# Minibinder mutations against a MazG-like protein

The target is a MazG-like nucleotide pyrophosphohydrolase family protein from Ruminococcus flavefaciens.

Target sequence: MDDRIKIIADHYGFTSQANMLTEEAAEFTVAVNKLRRGHADAYEHIKEEVADVIVVAKQLRYLLGADEIDRIIDGKLERQIERIKGEDDNVKEET

Starting binder sequence: DSIEDLIEAMEDFLDDLFDFLADVERNGGFDDDTEDIVAALLRSLDRFVRATQRLLREIEEEQQ

The two are predicted to dock like this:
């Protein structure tokens, strides 16, 4: 699934998927309102709209570089862990 | 920062969405019309859409 998100997002680009989010948000809002009114098949319809919104949201997250940001954070944490290991070999610092 | 704001809005919306879905699945549907849950979800969705459109405008201005 992760690689499919990347392939599709790279194909369409941020402008297209930002506008797609606006369209899917409107459709999701309609589905929620139908569910509030007790429409007979609203429950099954809202599941489809939820999936559509999640797929677009994941594509936008990828296009914004959120996965790359997470990797940068992990690298920073790893460097702090290595620094702590070096301090454990000597004496731990007090806060 | 427009990108960080959008990422946070996206994460907030997805959290609200999954909380809503968990409630719906637990109760076998849209149960007792919890207006606060739906209102929070629709507010975070609105913020997500607005943050996305704000960043799109900034990108379009840079391309001009």
């Amino acid at each position: 699934m992760d690689d499919r998100i990347k392939i599709i997002a790279d194909h369409y680009g941020f402008t297209s998927q930002a506008n797609m989010l606006t369209e899917e948000a409107a459709e999701f809002t309609v589905a929620v309102n139908k569910l509030r009114r007790g429409h007979a098949d609203a429950y099954e319809h809202i599941k489809e709209e939820v999936a559509d919104v999640i797929v677009v949201a994941k594509q936008l997250r990828y296009l914004l570089g959120a996965d790359e940001i997470d990797r940068i954070i992990d690298g920073k944490l790893e460097r702090q862990i290595e620094r702590i290991k070096g301090e454990d070999d000597n004496v731990k610092e007090e806060t | 920062d427009s990108i960080e704001d959008l990422i946070e809005a996206m994460e907030d919306f997805l959290d609200d969405l999954f909380d809503f879905l968990a409630d719906v699945e637990r109760n076998g549907g849209f149960d007792d019309d919890t207006e606060d849950i739906v209102a929070a979800l629709l507010r975070s969705l609105d913020r997500f859409v607005r943050a996305t459109q704000r960043l799109l405008r900034e990108i379009e201005e840079e391309q001009q």

All structures and binding outcomes here are computed predictions, not laboratory measurements.

## Round 1: Q to I at position 53

The prediction places Q to I at position 53 below the parent sequence, the best design so far. On the binder's second helix, Q53 hydrogen-bonds to target N19, T22 and the backbone of A18. An isoleucine side chain cannot make these bonds, which may explain why the variant has no reliable placement on the target. Q53 stays.

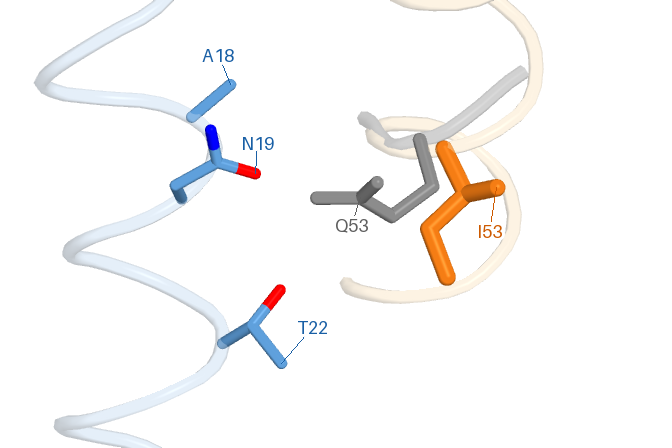
Q (gray) to I (orange) at position 53, overlaid on the parent's pose, with target A18, N19 and T22 in blue. Throughout, dashed lines are the polar contacts of just the one model drawn; the discussion ignores those that don't recur across predictions.

## Round 2: V to E at position 38

When it comes to V to E at position 38, predicted binding gets worse. Binder V38 rests against target V32 and R36. Glutamate might pair with the arginine, but no convincing complex emerges, perhaps because burying a charge beside V32 costs too much. Valine is retained.

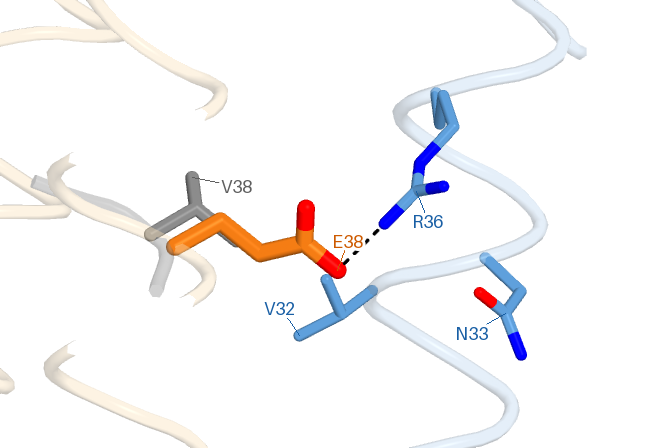
V to E at position 38, with target V32, N33 and R36.

## Round 3: I to L at position 7

It seems that I to L at position 7 is inconsequential for predicted binding. On the binder's first helix, I7 meets target L64 and A66, while leucine meets only L64. A similar hydrophobic side chain apparently serves about as well, and the parent sequence stands.

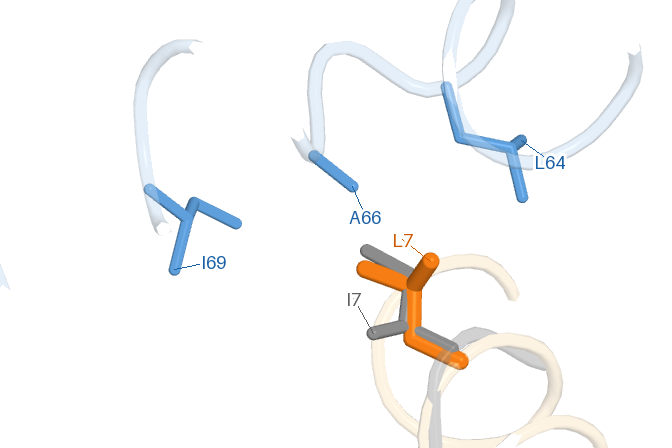
I to L at position 7, with target L64, A66 and I69.

## Round 4: L to R at position 17, L to Y at 41, L to T at 56

This triple variant is compared with the parent sequence, and its predicted binding is judged far worse. Binder L17 lies among target F28, V50 and I54, binder L41 against target F28, and binder L56 against target F14 and T15. The variant cannot be placed reliably and is dropped. Arginine in a nonpolar cluster is a plausible cause, but the three effects cannot be separated.

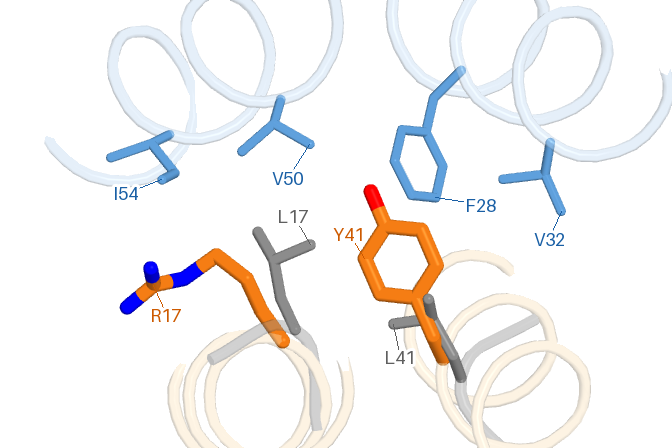
L to R at position 17 and L to Y at 41, overlaid on the parent's pose, with target F28, V32, V50 and I54.

## Round 5: V to S at position 49

According to the prediction, V to S at position 49 weakens binding. Binder V49 nestles against target L21 and T22. Serine, smaller and polar, probably covers this patch poorly, although the variant's bound arrangement is uncertain. V49 stays.

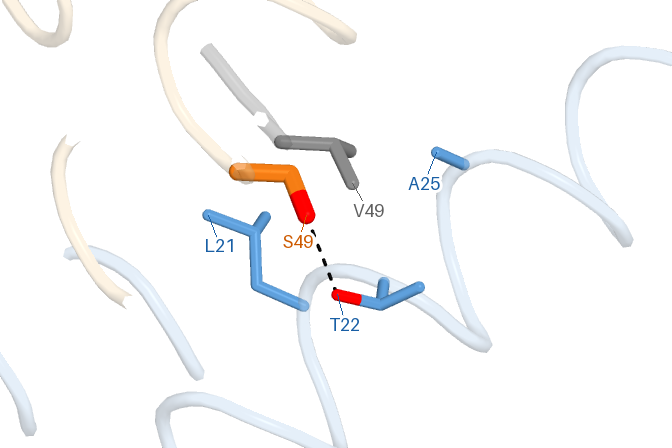
V to S at position 49, with target L21, T22 and A25.

## Round 6: L to F at position 56

Our model estimates that L to F at position 56 diminishes binding. Binder L56 contacts target F14 and T15, whereas the variant finds no dependable fit and is set aside. Both side chains are hydrophobic, so the ring's bulk or shape is the likelier difficulty.

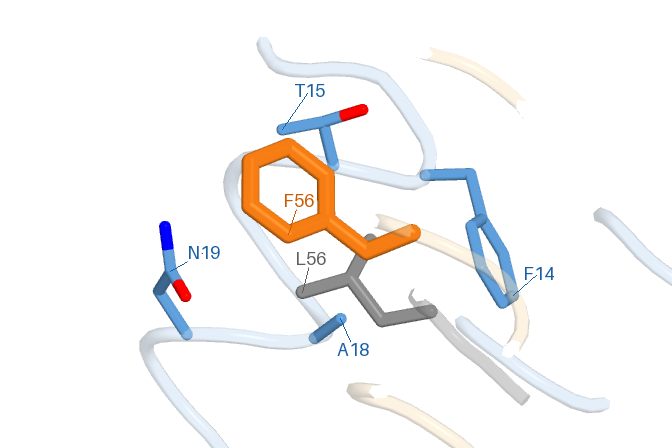
L to F at position 56, with target F14, T15, A18 and N19.

## Round 7: E to Y at position 35, L to F at 41, I to Q at 59

The calculation ranks these three mutations together below the parent sequence. Binder E35 forms a salt bridge with target R36, while binder L41 and I59 lean on target F28 and F14, respectively. Losing the charge, enlarging one hydrophobic side chain and making another polar could each contribute. The new contacts are unresolved, and none of the mutations is kept.

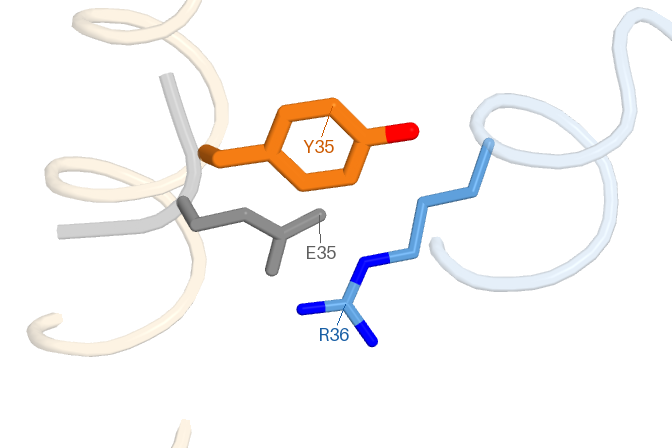
E to Y at position 35, overlaid on the parent's pose, with target R36.

## Round 8: E to Q at position 11, L to I at 41 and 42

With these three mutations, predicted binding gets worse. Binder L41 sits against target F28. Binder E11 only grazes target R61, as binder L42 does target F28, T29 and R36. Isoleucine branches near the backbone and favors helices less than leucine, so two adjacent copies might disturb the second helix. Without a trustworthy complex the cause remains open, and the variant is discarded.

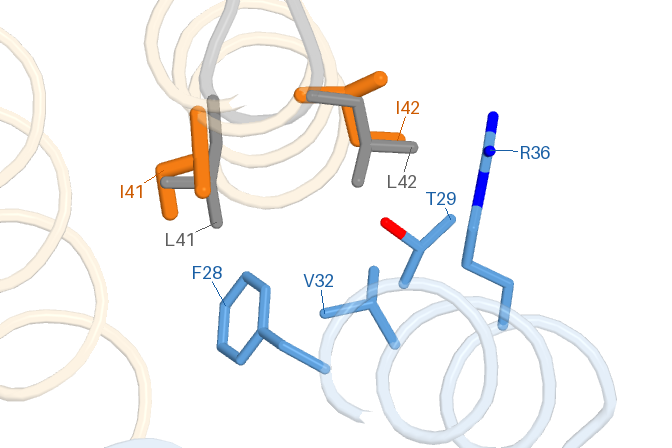
L to I at positions 41 and 42, with target F28, T29, V32 and R36.

## Round 9: V to I at position 24

Placed in the parent sequence, V to I at position 24 appears to matter little for predicted binding. Binder V24 touches target Y43, and the longer isoleucine also reaches target L35. There seems to be room for the extra carbon but no clear reward, so valine remains.

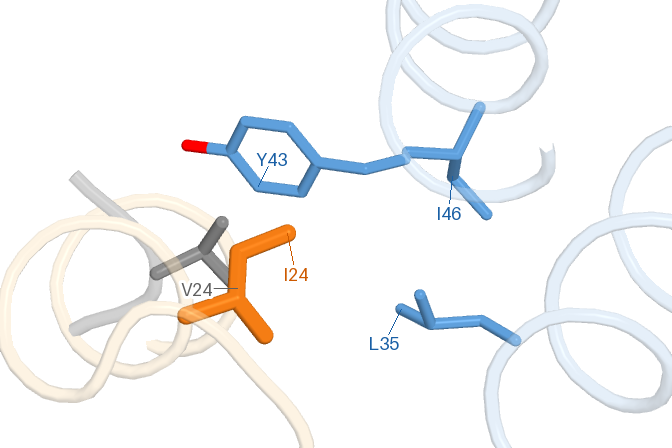
V to I at position 24, with target L35, Y43 and I46.

## Round 10: V to P at position 49

The variant with V to P at position 49 is assessed, and its computed binding is far worse than the parent's. Valine's contacts with target L21 and T22 give way to an uncertain placement. Proline lacks the backbone hydrogen that a helix needs, so it probably distorts the second helix as well as altering this patch. It is rejected.

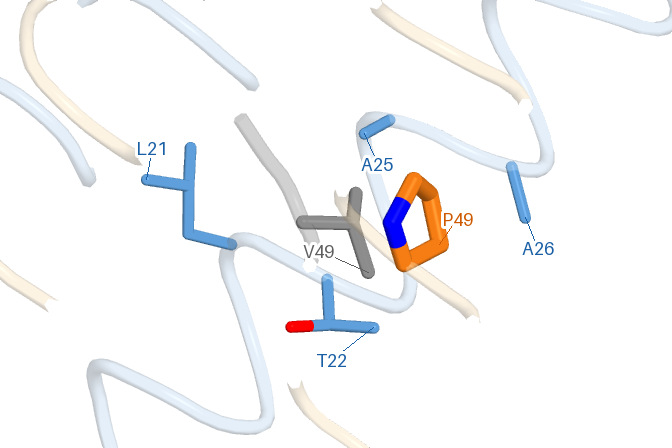
V to P at position 49, with target L21, T22, A25 and A26.

## Round 11: L to A at position 56

According to the prediction, the variant with L to A at position 56 binds better than the parent sequence. Alanine keeps leucine's contact with target F14 but gives up T15. One turn away, binder T52 gains target F14 and L60, while binder M10 loses L60. A small side chain may let the helix settle closer, which fits the setback with phenylalanine. This variant becomes the parent sequence.

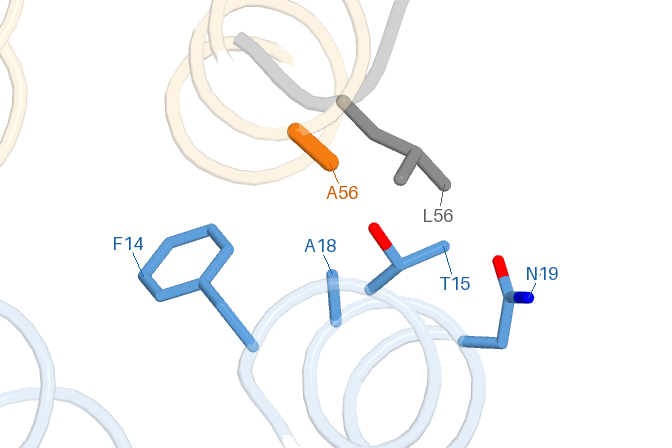
L to A at position 56, with target F14, T15, A18 and N19.

## Round 12: L to P at position 55

Our model estimates that L to P at position 55 greatly diminishes binding. In the current parent, L55 touches target F14 and L64, and proline retains only F14. Binder A56 gains packing and a backbone hydrogen bond with target T15, but binder T52 loses target F14, L21 and L60. Proline plausibly bends the helix out of its fit, and is not adopted.

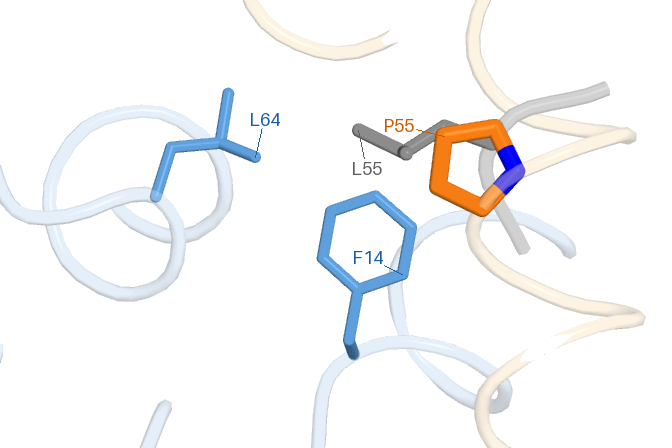
L to P at position 55, with target F14 and L64.

## Round 13: F to W at position 30

The prediction puts F to W at position 30 far above the parent sequence. From the loop between the binder's helices, either ring lies against target L35 and R36. Elsewhere, binder L6 picks up target F14, and binder F48 picks up target L60. The broader indole may cover the leucine and arginine more fully, though the unchanged local partners do not explain so large a gain. W30 joins A56 in the parent sequence.

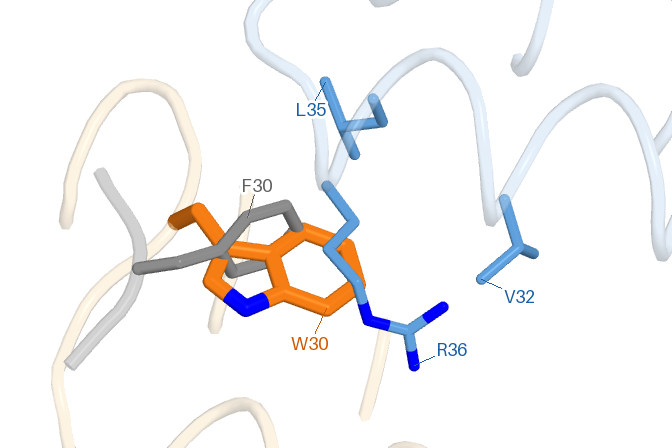
F to W at position 30, with target V32, L35 and R36.

## Round 14: E to S at position 35

As for E to S at position 35, modelled binding gets much worse. Short, neutral serine gives up the salt bridge to target R36 and makes no lasting contact of its own. Binder F48 also loses target L60. This single mutation suggests that the charge pair is an important anchor, and E35 stays.

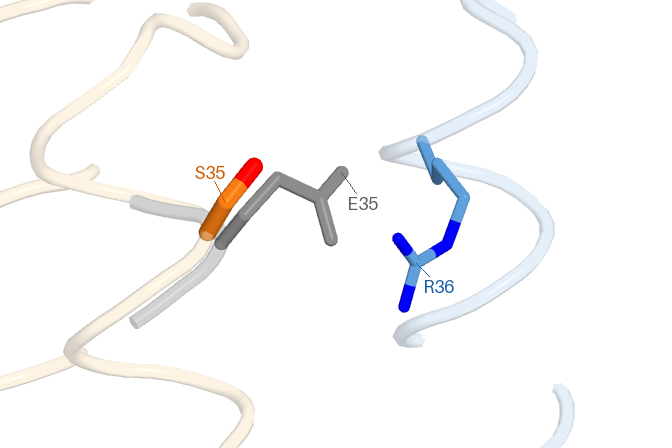
E to S at position 35, with target R36.

## Round 15: E to M at position 60

It seems that E to M at position 60 leaves predicted binding about where it was. Near the end of the binder's second helix, both side chains rest on target T15, so this contact probably does not depend on charge. The parent sequence keeps E60.

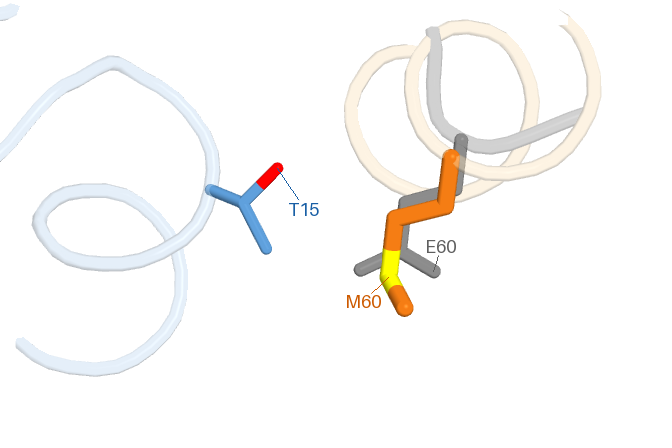
E to M at position 60, with target T15.

## Round 16: F to Y at position 13, V to F at 49, E to D at 60

Weighed against the parent sequence, this combination is judged far worse in predicted binding. Binder F13 contacts target V53, binder V49 contacts target L21 and T22, and binder E60 contacts target T15. The variant has no well-defined bound position and is dropped. Crowding at position 49 is one possibility, but the added hydroxyl and the shortened acid could also be responsible.

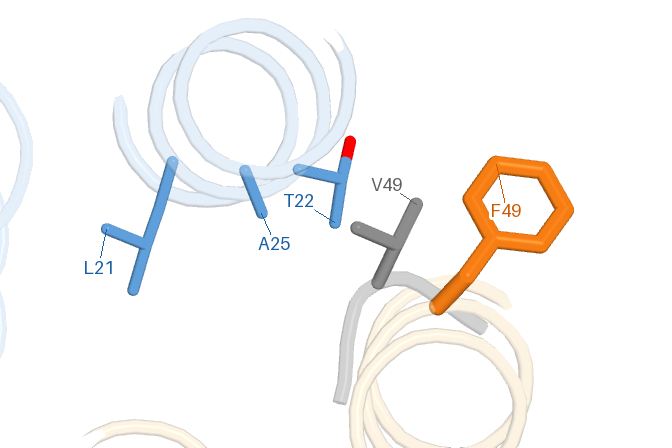
V to F at position 49, with target L21, T22 and A25.

## Round 17: I to P at position 3, I to L at 7, L to V at 55

According to the prediction, this triple variant binds better than the parent sequence. Binder position 3 only brushes target L64 before and after, and proline is generally easier to accommodate at the start of a helix. Binder I7, which by now contacts target I69, becomes a leucine against target L64 and A66. Binder V55 preserves the contact with target F14, and binder M10 gains target A57.

The first helix may sit more snugly, but no single mutation can take the credit, and leucine at position 7 alone makes little difference in round 3. All three are carried forward.

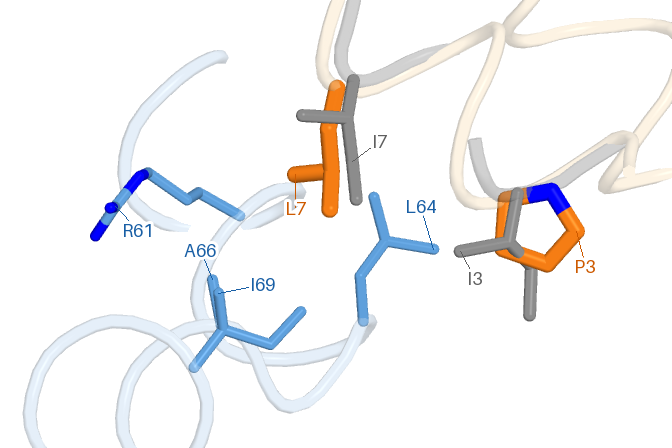
I to L at position 7 and I to P at 3, with target R61, L64, A66 and I69.

## Round 18: M to Q at position 10

Our model estimates that M to Q at position 10 leaves binding essentially unchanged. Binder M10 lies against target A57 and R61. Glutamine loses R61 but still touches A57 and hydrogen-bonds to its backbone. The gain and loss may cancel, and methionine is kept.

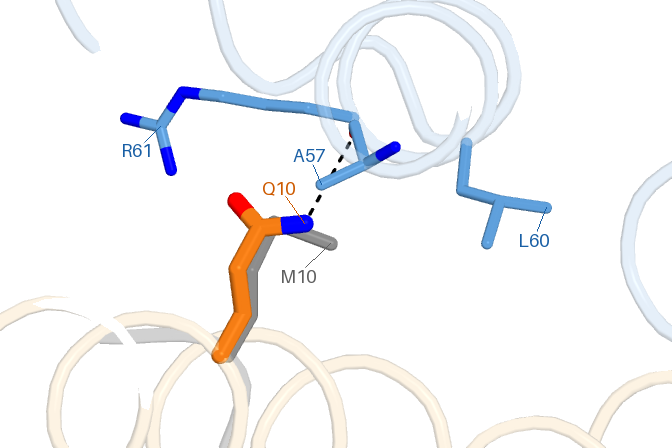
M to Q at position 10, with target A57, L60 and R61.

## The resulting design and the target's preferences

The best design overall comes from round 17 and is predicted to bind far better than the start, with a confidently modelled interface. It carries I to P at position 3, I to L at 7, F to W at 30, L to V at 55 and L to A at 56.

Final binder sequence: DSPEDLLEAMEDFLDDLFDFLADVERNGGWDDDTEDIVAALLRSLDRFVRATQRVAREIEEEQQ

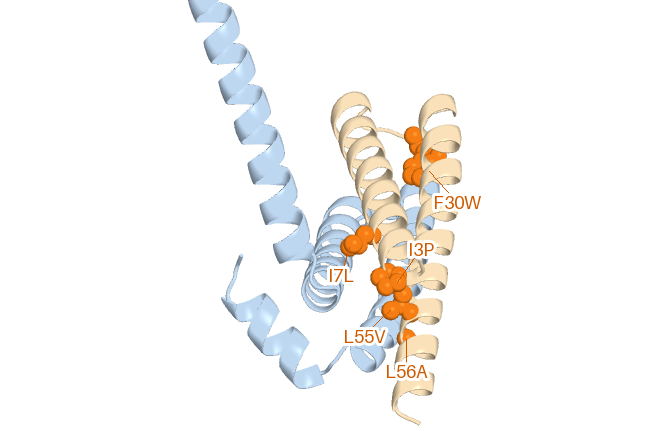
The whole final complex, with the target pale blue, the binder pale orange and side chains that differ from the start as orange spheres.

The predictions favor a largely hydrophobic face laid across the target's helices. The binder's first helix supplies L6, L7, M10, F13, L17, F20, L21 and V24, and its second supplies V38, L41, L45, F48, V49, T52, V55 and I59, though many of these are never mutated alone.

Around target R36, the favored binder residues are tryptophan at position 30, a salt-bridging glutamate at 35 and nonpolar valine at 38. Farther along, the predictions favor a compact hydrophobic side chain at 49, a hydrogen-bonding glutamine at 53 and a small alanine at 56, next to target F14. Binder positions 7, 10, 24 and 60 tolerate the single replacements tried.

The changes to avoid, on these predictions, are proline within the second helix, loss of the polar interactions at 35 or 53, glutamate at 38, serine at 49 and a bulky ring at 56.